Nanobody substitutions against ribosomal protein L9

The target is 50S ribosomal protein L9 from Anaerolineae.

Target sequence: MRGIRVTKESRKIDVVLVAARYTSKGDRVRVAKGYVRRGPIWGDLMLLPRKDLVERLKSGERIVVGEHAEVPGSFHTVAKVRLDEGRGGEKLVADGKDGVGDELGLPLY

Starting nanobody sequence: EVQLVESGGGLVQAGESLRLSCAASGSISGYSTMGWYRQPPGKQREGVAAINSAGGANYAESVKGRFAISKANAKNTVYLQMNSLRPEDTAVYYCKVNKLRGDYWGQGTQVTVSS

All structures here are computed, and the outcomes are judged from their predicted interfaces rather than measured.

The first candidate changes the binder's G to L at position 30, T to V at 33 and N to G at 58. G30 grazes target L106 and P107, T33 hydrogen-bonds to target E103, and N58 bonds to the target's G26 backbone while resting against D27 and V100. When these substitutions enter the starting design, predicted binding declines sharply. No reliable complex emerges, though losing two polar side chains may contribute.

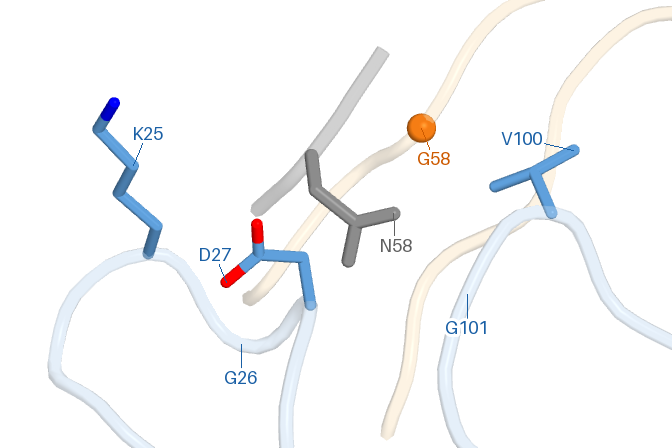
N to G at binder position 58 near target G26, D27 and V100, with the old side chain gray, the new orange and the target blue. Only one of the repeated predictions is pictured each time, with dashes for its possible hydrogen bonds; the description keeps to bonds found in a majority of the models.

Next come K to L at position 99 and L to V at 100, in CDR3. Both original backbones bond to target K97, and L100 also nestles against target V65, G66, E67 and V78. Swapped into the current lead, the pair greatly impairs modelled binding. The binder's placement is uncertain; valine may fit the leucine's patch poorly.

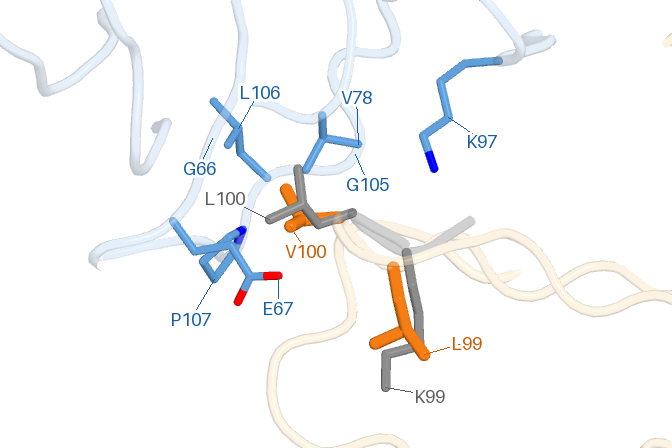
K to L at position 99 and L to V at 100, near target V78 and K97.

In CDR2, a candidate makes N to Q at position 52, N to A at 58 and Y to F at 59. N52 touches target L108, N58 meets target G26, D27 and V100, and Y59 skims that valine. This variant's predicted binding is stronger than the current lead's, and all three substitutions carry forward. Q52 additionally reaches target Y22, while A58 keeps target D27 and V100 but gives up its hydrogen bond. Binder N98 and L100 also each lose a bond, so better packing may be compensating, though no substitution is isolated.

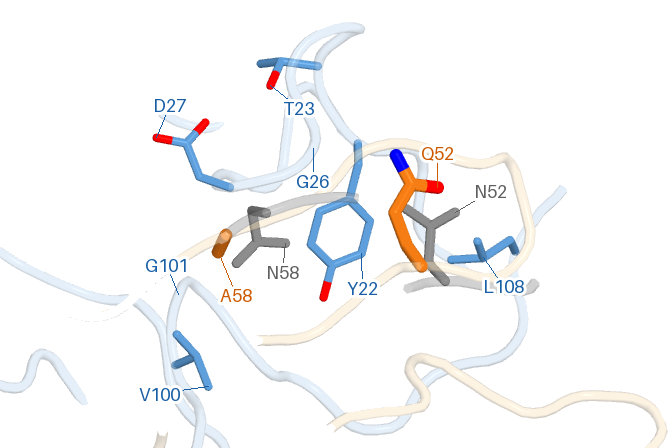
N to Q at position 52 and N to A at 58, near target Y22, D27, V100 and L108.

K to W at position 99 is paired with D to Q at 103. Both old residues engage target K97, K99 through its backbone and D103 through a salt bridge. The pair is expected to weaken the complex greatly. W99 keeps the backbone bond, but that salt bridge and binder G102's bond to the same lysine disappear. A new bridge from binder K96 to target D98 apparently cannot compensate.

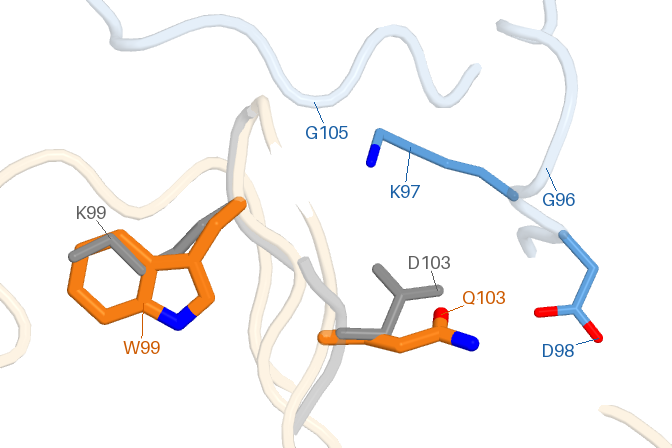
K to W at position 99 and D to Q at 103, near target K97 and D98.

Another candidate combines L to F at position 100, R to Q at 101 and D to E at 103. L100 occupies the target's V65/V78 patch, while R101 and D103 form salt bridges with target E67 and K97, respectively. When these are introduced, computed binding falls steeply. There is no dependable structure, but crowding and a lost positive charge are plausible causes.

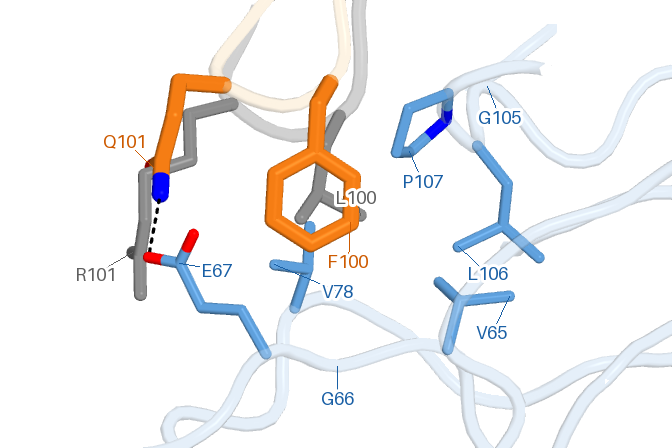
L to F at position 100 and R to Q at 101, near target V65, E67 and V78.

K to Y at position 96 comes with G to T at 102. Binder K96 brushes target D98, and G102's backbone bonds to target K97. Placed in the current lead, they severely impair predicted binding. The new contacts are unresolved; a branched threonine might restrict a loop shape that glycine allows.

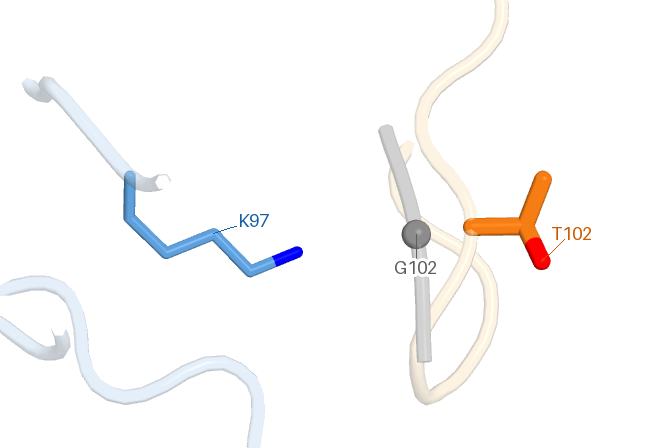
G to T at position 102, near target K97.

T to V at position 33 and L to F at 100 alter the residues meeting target E103 and the V65/V78 patch. This variant's modelled binding is far weaker than the current lead's, with no trustworthy arrangement. Valine lacks threonine's bonding hydroxyl and phenylalanine is bulkier than leucine, so either could be responsible.

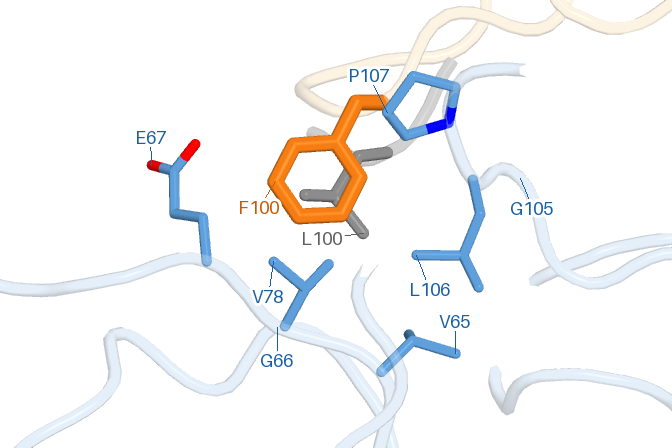
L to F at position 100, near target V65, G66, E67 and V78.

In CDR1, Y to L at position 31 accompanies S to N at 32. Y31 lightly touches target L106 and L108, while S32 bonds to target E103 and lies against G105. These substitutions are expected to weaken the complex substantially. N32 bonds instead to the target's G105 and L106 backbones, and binder Q52 gains a bond to target G26. However, binder T33, Q52 and R101 lose packing, suggesting that the new bonds come at the expense of overall fit.

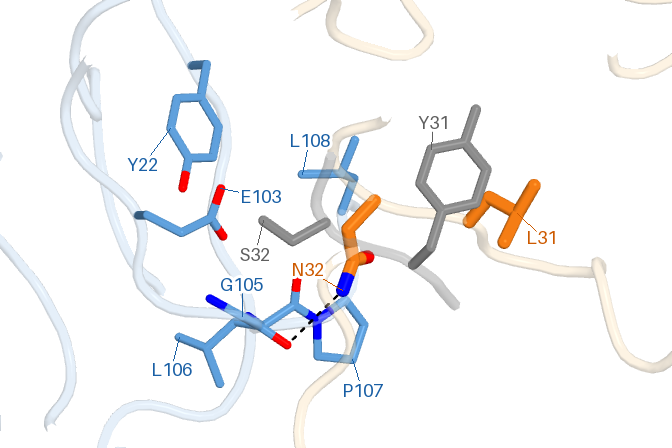
Y to L at position 31 and S to N at 32, near target E103, G105 and L106.

The next substitutions are G to N at position 30, G to Y at 56 and G to P at 102. G30 grazes target L106 and P107, G56 skirts target S24 through G26, and G102 bonds to target K97. Once they are introduced, predicted binding drops sharply, and the binder cannot be placed reliably. These sites may need glycine's small size or flexibility.

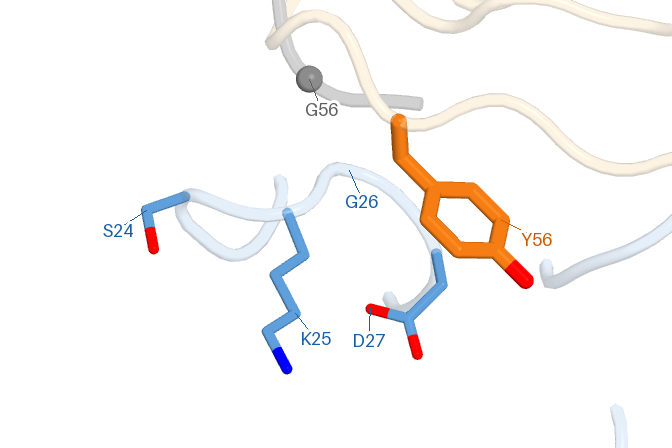
G to Y at position 56, near target S24, K25 and G26.

G to A at position 30 joins N to Y at 98 and G to E at 102. The glycines border target P107 and K97, respectively, while N98 hydrogen-bonds to target E103. Swapped into the current lead, the set badly impairs computed binding. The geometry is uncertain, but tyrosine may be too large for asparagine's place.

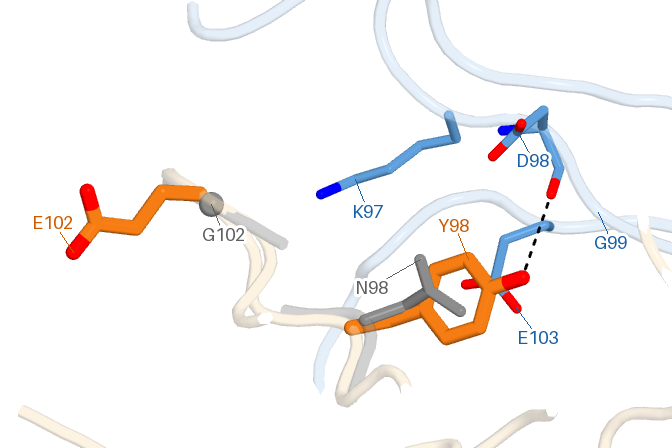
N to Y at position 98 and G to E at 102, near target K97, D98 and E103.

A to T at position 57 is tried with R to Y at 101. A57 shares a backbone bond with target K25, and R101 pairs with target E67 beside V78. Predicted binding for this variant is much weaker than the current lead's. T57 retains the backbone bond, while Y101 touches both of arginine's partners but replaces the salt bridge with a hydrogen bond. Lost charge pairing is a likely cause, although binder Q52 and G102 also lose contacts.

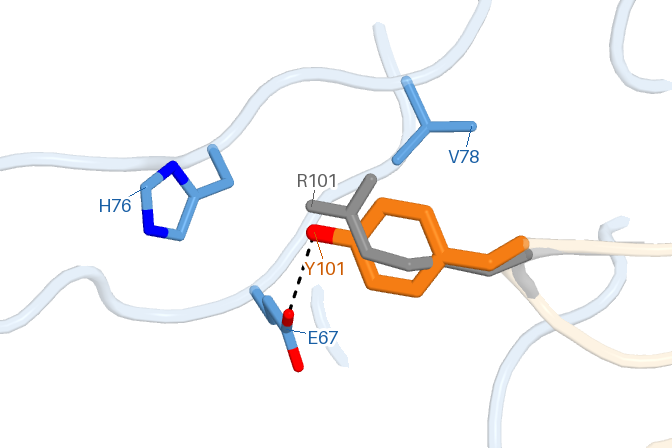
R to Y at position 101, near target E67, H76 and V78.

A CDR2 candidate carries A to M at position 50, Q to Y at 52 and F to A at 59. A50 and, faintly, F59 touch target V100; Q52 meets target Y22 and L108. The combination is expected to weaken the complex greatly. M50 spreads across target G99 through G101, and Y52 bonds to the target's D27 and D102 backbones but leaves L108. Binder A58 loses target V100, and G102 loses its bond to target K97, so the added bulk may displace useful contacts.

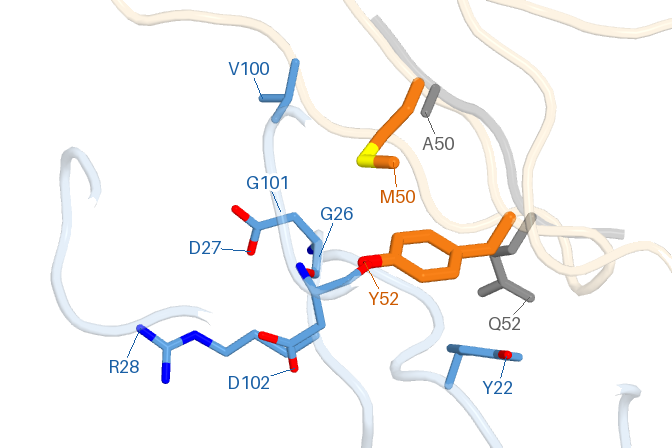
A to M at position 50 and Q to Y at 52, near target Y22, D27, V100 and D102.

G to S at position 30, T to S at 33 and L to I at 100 change residues beside target P107, E103 and V78, respectively. With these in the current lead, modelled binding declines steeply and no clear binding mode remains. Isoleucine, like valine, branches close to the backbone and may suit the patch poorly.

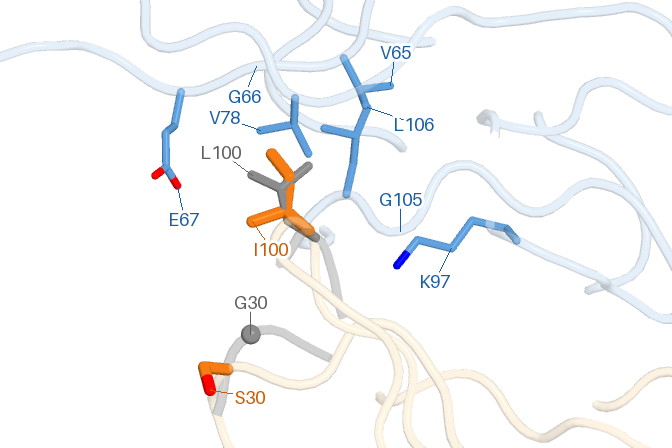
G to S at position 30 and L to I at 100, near target V65, V78 and L106.

Next are Y to R at position 31, L to F at 100 and R to L at 101. Y31 skims target L106 and L108, while L100 and R101 both contact target E67 and V78. Swapped in together, they greatly impair predicted binding. No credible complex is available, but the loss of arginine's charge and leucine's shape could again explain it.

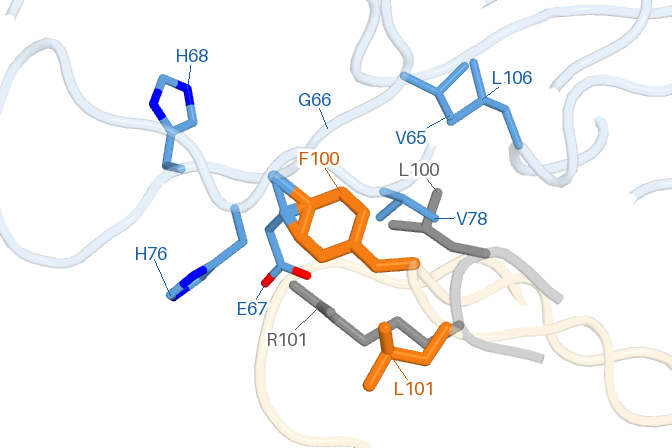
L to F at position 100 and R to L at 101, near target V65, E67 and V78.

T to S at position 33 is now paired with Q to N at 52, restoring the original asparagine. T33 bonds to and rests against target E103; Q52 touches target Y22 and L108. This variant's computed binding is stronger than the current lead's, and both substitutions carry forward. S33 keeps the hydrogen bond, and N52 keeps target L108. Binder N98 regains its bond to the target's D98 backbone, and L100 its bond to target K97. The smaller side chains may let CDR3 settle better, though neither can be credited alone.

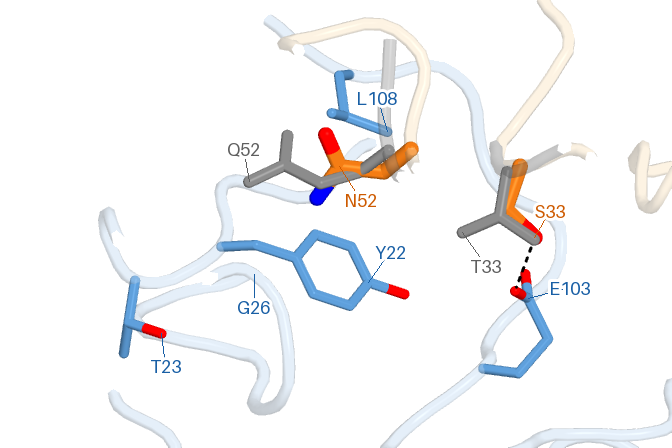
T to S at position 33 and Q to N at 52, near target Y22, E103 and L108.

Another candidate makes G to M at position 30, S to N at 33 and A to M at 54. S33 bonds to target E103, while G30 and A54 lightly touch the target's L106 to L108 stretch. These substitutions are expected to weaken the complex severely. Their contacts cannot be assigned, but all three add bulk where space may be limited.

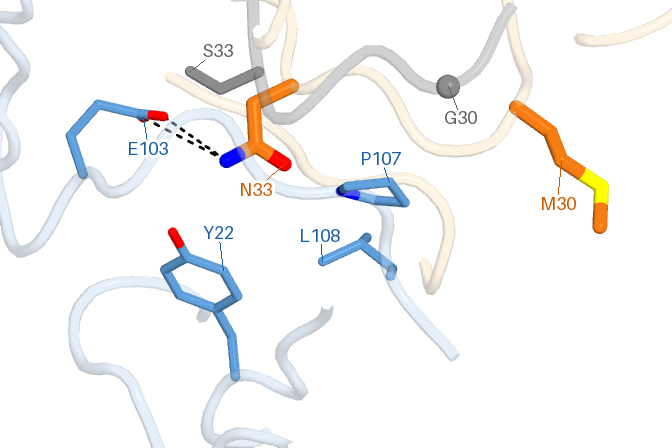
G to M at position 30 and S to N at 33, near target E103, P107 and L108.

S to R at position 53 comes with R to S at 101 and G to N at 102. S53 and G102 graze target L108 and K97, respectively, and R101 bridges to target E67. When they enter the current lead, predicted binding falls sharply. The placement is unreliable, though removing the salt bridge probably contributes.

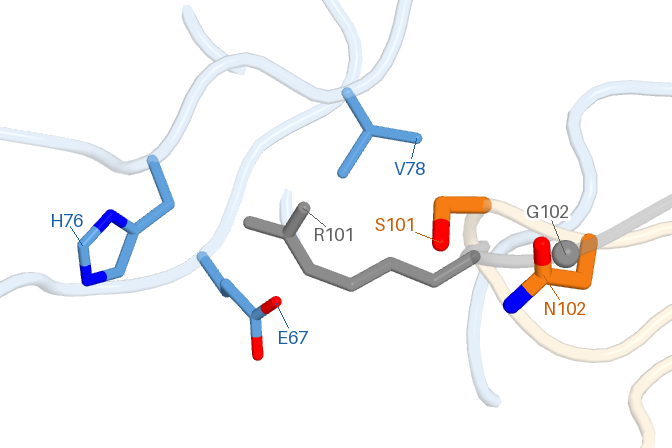
R to S at position 101 and G to N at 102, near target E67, H76 and V78.

The best design overall carries T to S at position 33, N to A at 58 and Y to F at 59. Its interface is confidently modelled, and its predicted binding is far better than the starting design's.

Final sequence: EVQLVESGGGLVQAGESLRLSCAASGSISGYSSMGWYRQPPGKQREGVAAINSAGGAAFAESVKGRFAISKANAKNTVYLQMNSLRPEDTAVYYCKVNKLRGDYWGQGTQVTVSS

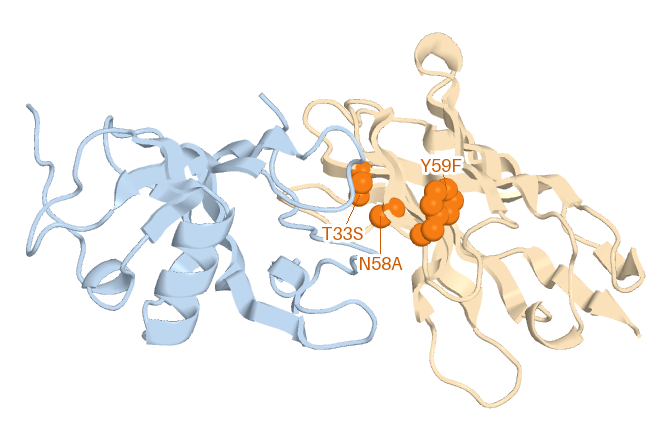
The final complex, with the target pale blue, the binder pale orange and side chains that differ from the start as orange spheres.

The predictions favor a CDR3 with leucine at 100 against the target's V65/V78 patch, positively charged arginine at 101 opposite target E67, and backbone bonds from 99 and 100 to target K97. They favor compact polar residues, binder S32, S33 and N98, around target E103, with aromatic binder Y37 and W105 against target D98. In CDR2, small A50 and A58 suit target V100, N52 meets target L108, and A57's backbone bonds to target K25. Although the evidence comes from combined substitutions, the predictions argue against replacing binder L100, R101 or D103, giving up the glycines at 30 and 102, or crowding CDR2 with large side chains, even when they add contacts.